# A nanobody against a ferritin-like protein, one change at a time

Let's begin with the surface our binder covers. It belongs to a ferritin-like domain-containing protein from Sporosarcina, and it is mostly helical, with a few loop residues alongside. Tyrosine and phenylalanine rings lie among glutamines, nonpolar side chains and charged groups.

Here is the target: MFVSTLKQAIHDEYQAYFFYKSLYEQLKEPMWKDFVRHAYEDEKSHYEMFQQLHYMLTGSFVPNPKRPIPCYDAKQCVQKALVDELESIETYKEMLLTIPFEEAYNPLFIALHDEMEHAIRMSTIYNALP

And here is the starting binder, a nanobody of 121 residues: ELQLVESGGGLVQAGGSLTVSCAASGSLLDYVLFGWSRQAPGKERELVAEINQIGSTKYADTVKGRFTISRDNAKNTLYLQMNSLKPEDTAMYYCAATRLDIELNEIIEYWGQGTQVTVSG

The predicted pose of the binder on its target:
């Protein structure tokens, strides 16, 4: 069901935001920190867009879930982020192909392509870390 | 802290038109929902119109077809175009903006001080 999947996506974007914020603190190279900052800024934007879509469909905003476990080991966290981004790409692609309203198109198109960009960034960082 | 300042209210004849504006002190892009509400003397404040960043609008039944909400993100301004005005539309009109604060886990509403619209006839 689109609304239940959207609710889960909002939860995932919330958790991804805080996960990337903690990963940001674990990296030292300015370029990698910039990649991760870009990612968590995008996650915040996705969260807001999806909450607006949910409000449009249901009349309410989704309550936030528990915050994620913080990142403590940069390479392991980048790997987890990459796997999660690839999973999100598949989910958002499926949602985009099955949207029930035209207003869902732009938020999902933007999020799908941002998550592809994030996967590229995380793959790059993963290969660069010792 | 966002400040919202309404303007454009005044006296208008029944059947006439009026546009009220709401100037924001900061970027509208940081907010997820914008709205106009009104309060007539002796009545509770009621929602008139809402607009969000993804293009969705919603109107109270009593104004549907006569009022149009819009926003200009470049000018950080919200508008309410009111056509075919009736004496029943007489009220103080307030604009509002809603922010979802992901860091504080809060839904925060900001309100203006209002602008008076009076419809005679």
């Amino acid at each position: 069901m689109f609304v239940s999947t959207l609710k889960q996506a909002i939860h995932d974007e919330y958790q991804a935001y805080f996960f990337y914020k903690s990963l940001y603190e674990q990296l030292k190279e300015p370029m990698w920190k910039d990649f991760v900052r870009h990612a968590y800024e995008d996650e915040k934007s996705h969260y807001e867009m999806f909450q607006q879509l949910h409000y449009m469909l249901t009349g309410s905003f989704v309550p936030n879930p528990k915050r994620p476990i913080p990142c403590y080991d940069a390479k392991q966290c980048v790997q987890k982020a990459l796997v999660d981004e690839l999973e999100s790409i598949e989910t958002y692609k499926e949602m985009l192909l099955t949207i029930p309203f035209e207003e869902a198109y732009n938020p999902l198109f933007i999020a799908l392509h941002d998550e592809m960009e994030h996967a590229i960034r995380m793959s790059t960082i993963y290969n660069a870390l010792p | 802290e966002l400040q919202l300042v309404e303007s454009g209210g005044g006296l208008v004849q029944a059947g006439g038109s009026l546009t009220v504006s709401c100037a924001a002190s900061g970027s509208l892009l940081d907010y997820v929902l914008f709205g106009w509400s009104r309060q007539a003397p002796g009545k509770e404040r009621e929602l008139v119109a809402e607009i969000n960043q993804i293009g969705s609008t919603k109107y109270a039944d009593t104004v549907k077809g006569r009022f149009t909400i819009s926003r200009d993100n470049a000018k950080n301004t919200l508008y309410l175009q009111m056509n075919s005005l009736k004496p029943e539309d007489t009220a103080m009109y307030y604009c509002a903006a809603t922010r979802l604060d992901i860091e504080l886990n809060e839904i925060i509403e900001y309100w203006g001080q209002g602008t008076q619209v009076t419809v005679s006839g």

Numbering runs sequentially along each chain and follows no antibody scheme. All three binding loops take part. The binder's CDR1 and CDR2 gather around target Gln52 and Tyr55, while CDR3 reaches from target Phe61 to Tyr14, Tyr17 and Phe18.

Each variant makes one change to the parent sequence, meaning the best design so far. Every structure I describe, and every gain, loss or tie, is computed rather than measured.

## 1. p.Gln53Glu

Should the binder carry p.Gln53Glu, its affinity is predicted to fall. In CDR2, Gln53 rests against target Gln52 and makes a backbone hydrogen bond to it. Glutamate keeps both interactions and even adds a hydrogen bond, but it also brings a negative charge close to target Glu48. That repulsion may outweigh the gain, and Gln53 stays.

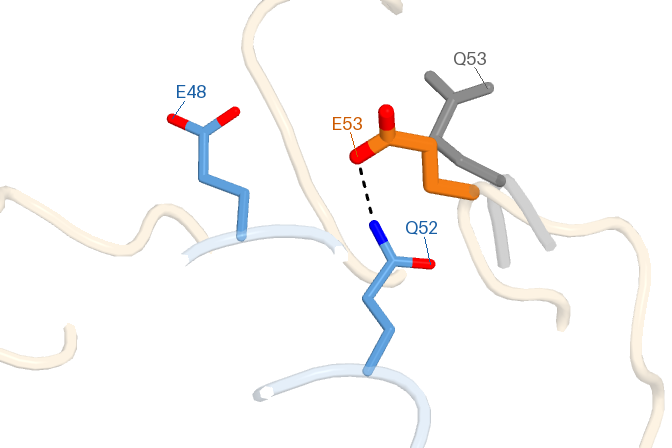
The change p.Gln53Glu beside target Glu48 and Gln52, with the old side chain in gray, the new one in orange and the target's residues in blue. Dashes in these pictures mark polar contacts in a single prediction; the description keeps to bonds found in a majority of the models.

## 2. p.Ile107Glu

Next, p.Ile107Glu on the binder: predicted binding is up on the parent sequence. This CDR3 position leans on target Phe61 both before and after, so the contacts don't explain the gain. Glutamate does have a short hydrocarbon stretch that can lie against a ring while its charged end faces water. We carry the change forward.

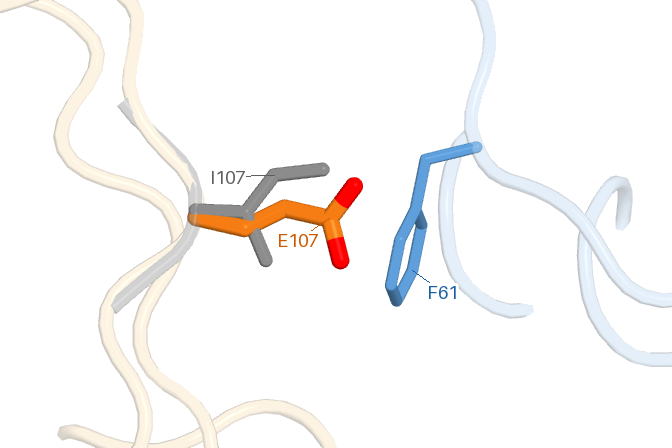
The change p.Ile107Glu next to target Phe61.

## 3. p.Val32Ile

Now, when it comes to p.Val32Ile, modelled binding gets much worse. Val32, in CDR1, fits against target Glu48, Gln52 and Phe61. Isoleucine is only one carbon larger, yet it loses touch with Glu48.

The effects spread. Binder Glu50 stops packing against target Tyr55, binder Ile54 trades target Gln52 for the target's Glu103, and binder Arg99 comes near the similarly charged target Lys44. My reading is that the extra bulk shifts a snug interface. We keep valine.

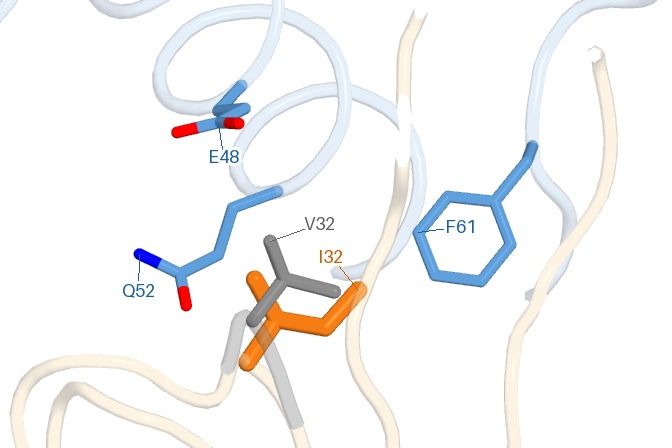
The change p.Val32Ile among target Glu48, Gln52 and Phe61.

## 4. p.Ile102Arg

When p.Ile102Arg is introduced into the parent sequence, predicted binding declines sharply. Ile102 of CDR3 nestles among target Tyr14, Tyr17, Phe18, Lys44 and Tyr47. With arginine, the binder cannot be placed reliably, so I have no new contacts to offer. A long, positive side chain probably suits neither the aromatic rings nor the neighbouring lysine. Ile102 remains.

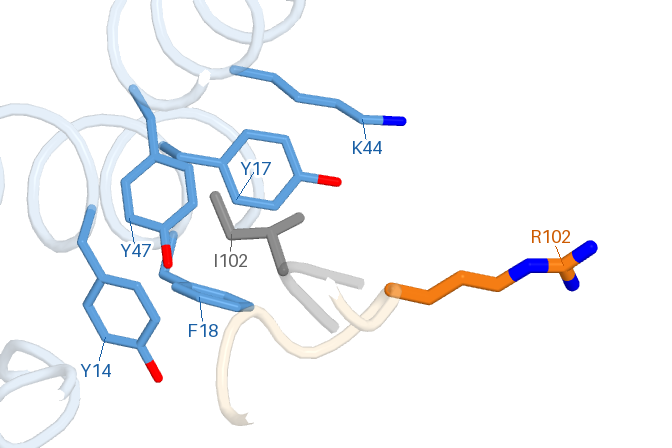
The p.Ile102Arg variant laid onto the parent's pose, with target Tyr14, Tyr17, Phe18, Lys44 and Tyr47.

## 5. p.Glu103Arg

If I had to sum up the prediction for p.Glu103Arg in a word, it'd be worse, and by a wide margin. The binder's Glu103, also in CDR3, forms a salt bridge with target Lys21. It hydrogen-bonds to target Tyr17, lies against that ring and Phe18, and has a backbone hydrogen bond to target Arg67.

The arginine variant yields no trustworthy arrangement of the complex. Reversing the charge plausibly turns the attraction to Lys21 into repulsion. Glutamate stays.

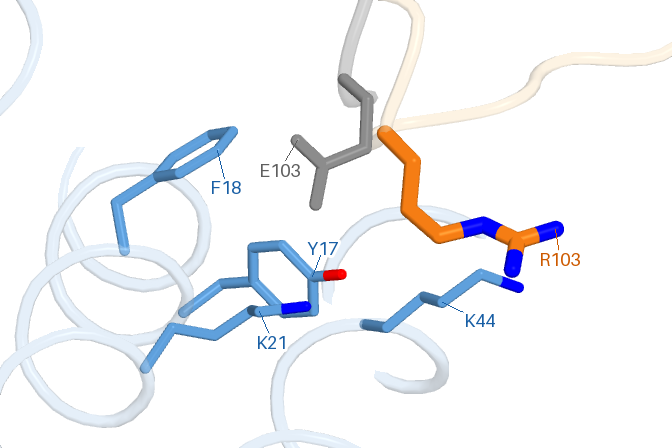
The change p.Glu103Arg with target Tyr17, Phe18, Lys21 and Lys44.

## 6. p.Gln53Ser

Computed binding by the p.Gln53Ser variant trails that of the parent sequence. Serine hydrogen-bonds to target Gln52, but the packing and backbone hydrogen bond that glutamine provides are gone. Its CDR2 neighbour, Ile54, also comes away from Gln52.

Notice that serine is uncharged, so repulsion cannot be the whole story here. Glutamine may suit this position by being both long and neutral, and we retain it.

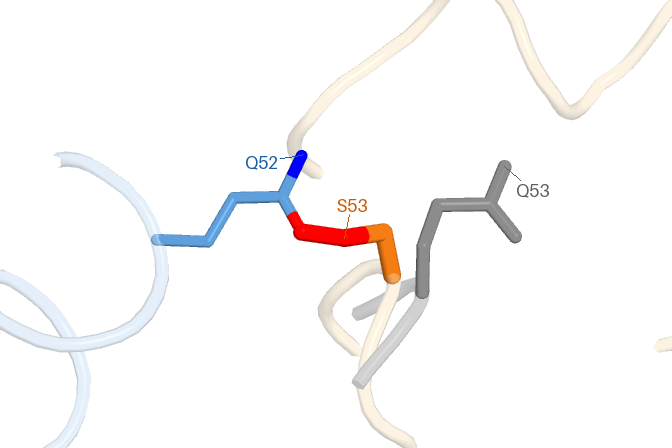
The change p.Gln53Ser beside target Gln52.

## 7. p.Glu107Val

Should the binder carry p.Glu107Val, its affinity is expected to hold about steady. Valine meets target Phe61 from CDR3, as glutamate does. This suggests that the earlier gain does not require a negative charge, though the contacts leave open why isoleucine fares less well. Glu107 stays in the parent sequence.

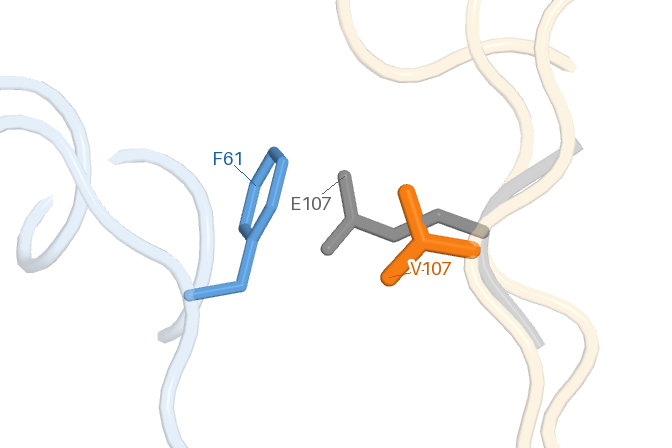
The change p.Glu107Val next to target Phe61.

## 8. p.Ile54Lys

Now p.Ile54Lys on the binder: predicted binding is down against the parent sequence. Ile54 in CDR2 sits against target Gln52 and Leu53, whereas lysine finds no lasting partner. Binder Val32 also loses target Glu48, binder Ser56 loses target Met56, and binder Gln53 gives up its backbone hydrogen bond.

A new hydrogen bond from binder Asn105 to target Tyr14 apparently fails to compensate. Isoleucine's nonpolar packing may help seat the whole loop, and it stays.

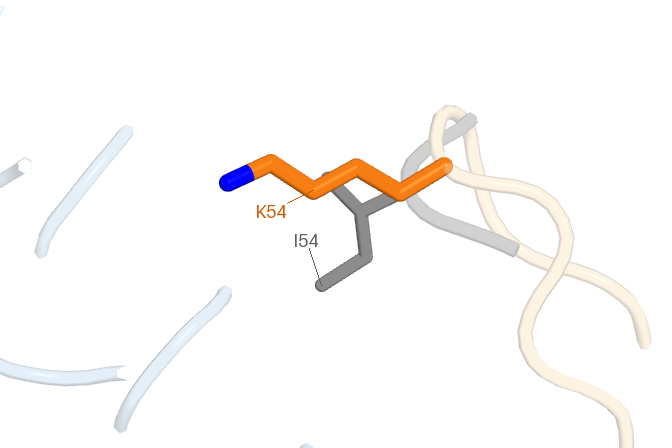
The change p.Ile54Lys, with the parent binder laid onto the new pose and no target residue near enough to be drawn.

## 9. p.Asn105Trp

When it comes to p.Asn105Trp, modelled binding gets far worse. Asn105 in CDR3 touches target Asn64 and hydrogen-bonds to it. With tryptophan, the binder's position is too uncertain for us to read contacts. I suspect the large ring system is hard to accommodate where a small polar group fits. The change is dropped.

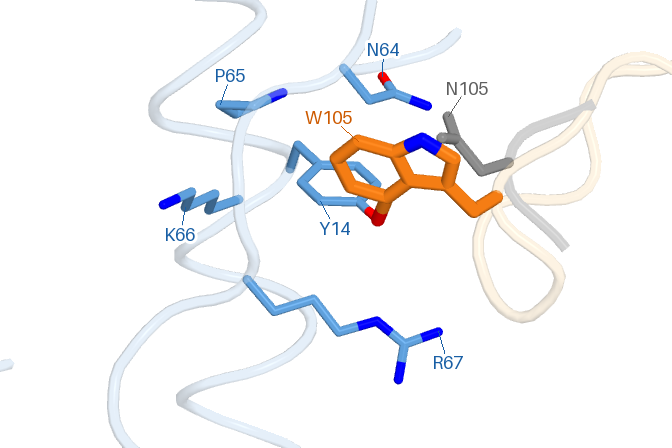
The change p.Asn105Trp with target Tyr14, Asn64, Pro65, Lys66 and Arg67.

## 10. p.Lys58Asn

When p.Lys58Asn is introduced into the parent sequence, predicted binding holds roughly steady. Neither residue at this CDR2 position keeps up a contact with the target, which is probably why shortening the side chain and removing its charge matters so little. We continue with Lys58.

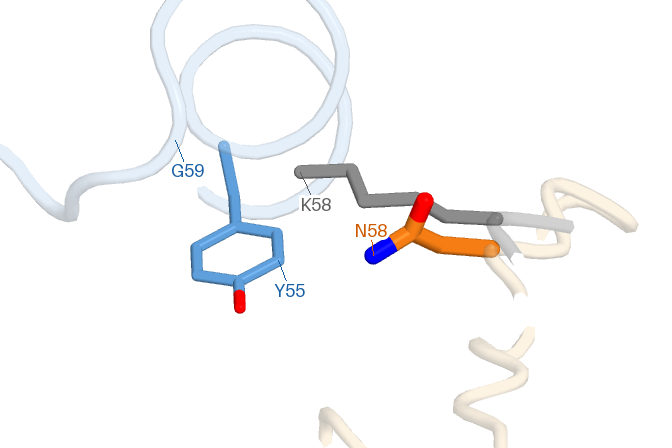
The change p.Lys58Asn, shown with target Tyr55 and Gly59.

## 11. p.Asn105Asp

If I had to give p.Asn105Asp one word for its predicted binding, it'd be better. Aspartate keeps the hydrogen bond from CDR3 to target Asn64, while its packing moves from Asn64 to target Tyr14. It also gains a hydrogen bond to Tyr14 and a salt bridge with target Arg67.

Compare that with tryptophan. Here the size hardly alters, and a negative charge arrives beside a positive one, which likely accounts for the benefit. Asp105 joins Glu107 in the parent sequence.

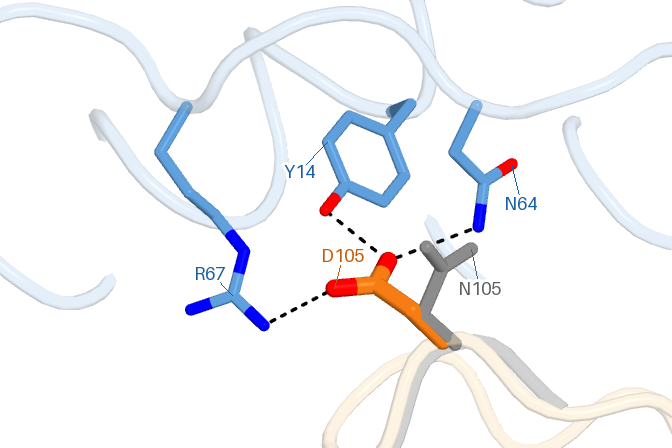
The change p.Asn105Asp among target Tyr14, Asn64 and Arg67.

## 12. p.Val32Ile with Asp105 present

Computed binding by this p.Val32Ile variant falls far behind that of the updated parent sequence. Once again, the CDR1 isoleucine keeps target Gln52 and Phe61 but loses Glu48, and binder Glu50 no longer packs against target Tyr55.

This time, binder Gln53 loses its backbone hydrogen bond to target Gln52, and binder Ile54 leaves target Leu53 while picking up the target's Glu103. Similar disruption in two backgrounds strengthens the case that space is tight. Val32 stays.

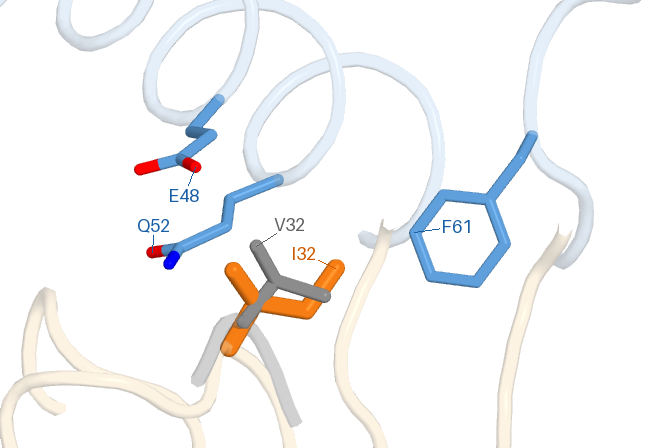
The change p.Val32Ile in the Asp105 background, with target Glu48, Gln52 and Phe61.

## 13. p.Ile54Pro

Should the binder carry p.Ile54Pro, its affinity is expected to drop. Where isoleucine lies against target Gln52 and Leu53, proline only grazes Gln52. Its ring folds back onto the backbone, limiting its reach and perhaps constraining CDR2. Lysine and proline both give up the packing against Leu53, a plausible common cause. We keep Ile54.

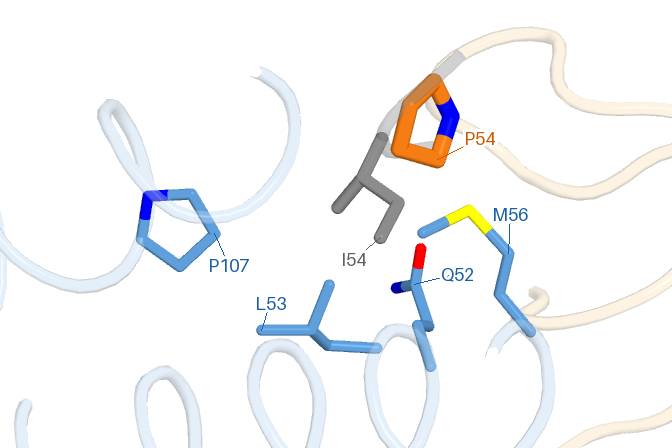
The change p.Ile54Pro with target Gln52, Leu53, Met56 and Pro107.

## 14. p.Asn52Leu

Take p.Asn52Leu on the binder: modelled binding is up relative to the parent sequence. The binder's Asn52, in CDR2, hardly reaches the target's Gln52. Leucine settles against that residue and against target Tyr55 and Met56, whose ring and sulfur-containing chain make good nonpolar partners.

Nearby, binder Ile54 gains a backbone hydrogen bond to target Gln52, while binder Gln53 loses its packing there. Covering more hydrophobic surface seems the likeliest source of the gain. Leu52 is carried forward.

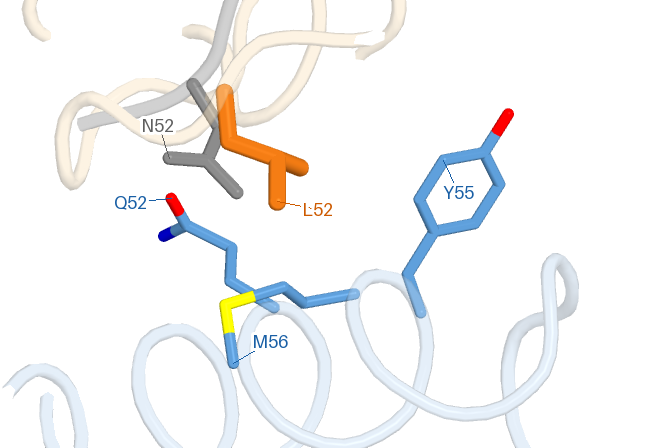
The change p.Asn52Leu beside target Gln52, Tyr55 and Met56.

## 15. p.Ile102Leu

Now, as for p.Ile102Leu, predicted binding stays about where it is. Leucine occupies the same CDR3 berth among target Tyr14, Tyr17, Phe18, Lys44 and Tyr47. It adds a backbone hydrogen bond to target Arg67, while binder Glu103 loses its packing against target Tyr17. The site seems to accept either of these similarly sized nonpolar residues, in contrast to arginine. Ile102 is retained.

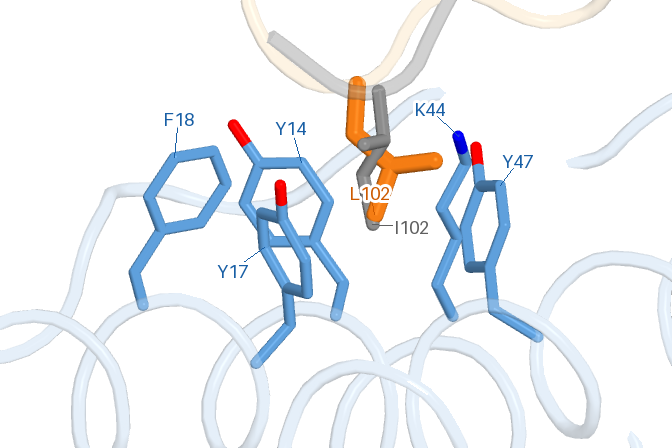
The change p.Ile102Leu among target Tyr14, Tyr17, Phe18, Lys44 and Tyr47.

## What this target wants from a binder

The best design overall combines p.Asn52Leu, p.Asn105Asp and p.Ile107Glu. It is predicted to bind far better than the starting nanobody, and its interface is modelled with confidence.

Here is its sequence: ELQLVESGGGLVQAGGSLTVSCAASGSLLDYVLFGWSRQAPGKERELVAEILQIGSTKYADTVKGRFTISRDNAKNTLYLQMNSLKPEDTAMYYCAATRLDIELDEEIEYWGQGTQVTVSG

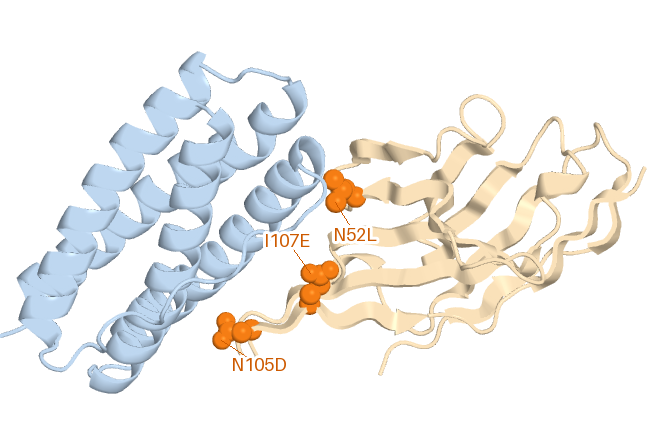
The whole final complex, with the target in pale blue, the binder in pale orange and the side chains that differ from the start as orange spheres.

So what do we take away? In CDR3, the predictions favor isoleucine or leucine at 102, set into the target's aromatic cluster. They favor acidic residues close by, with binder Glu103 facing target Lys21 and binder Asp105 facing target Arg67. At binder position 107, glutamate is preferred to isoleucine, and valine does about as well as glutamate.

In the other loops, they favor a compact valine at 32, leucine at 52 against target Tyr55 and Met56, neutral glutamine at 53, and isoleucine at 54 against target Leu53. Binder position 58 accepts lysine or asparagine. Binder Leu33, Glu50, Ser56 and Leu100 also contact the target, but no variant tests them.

The predictions argue most strongly against extra bulk at 32, arginine at 102 or 103, and tryptophan at 105. They also disfavor glutamate or serine at 53 and lysine or proline at 54. Overall, they favor closely fitted nonpolar side chains on the target's nonpolar patches, and negative charges placed near its Lys21 and Arg67 and away from its Glu48.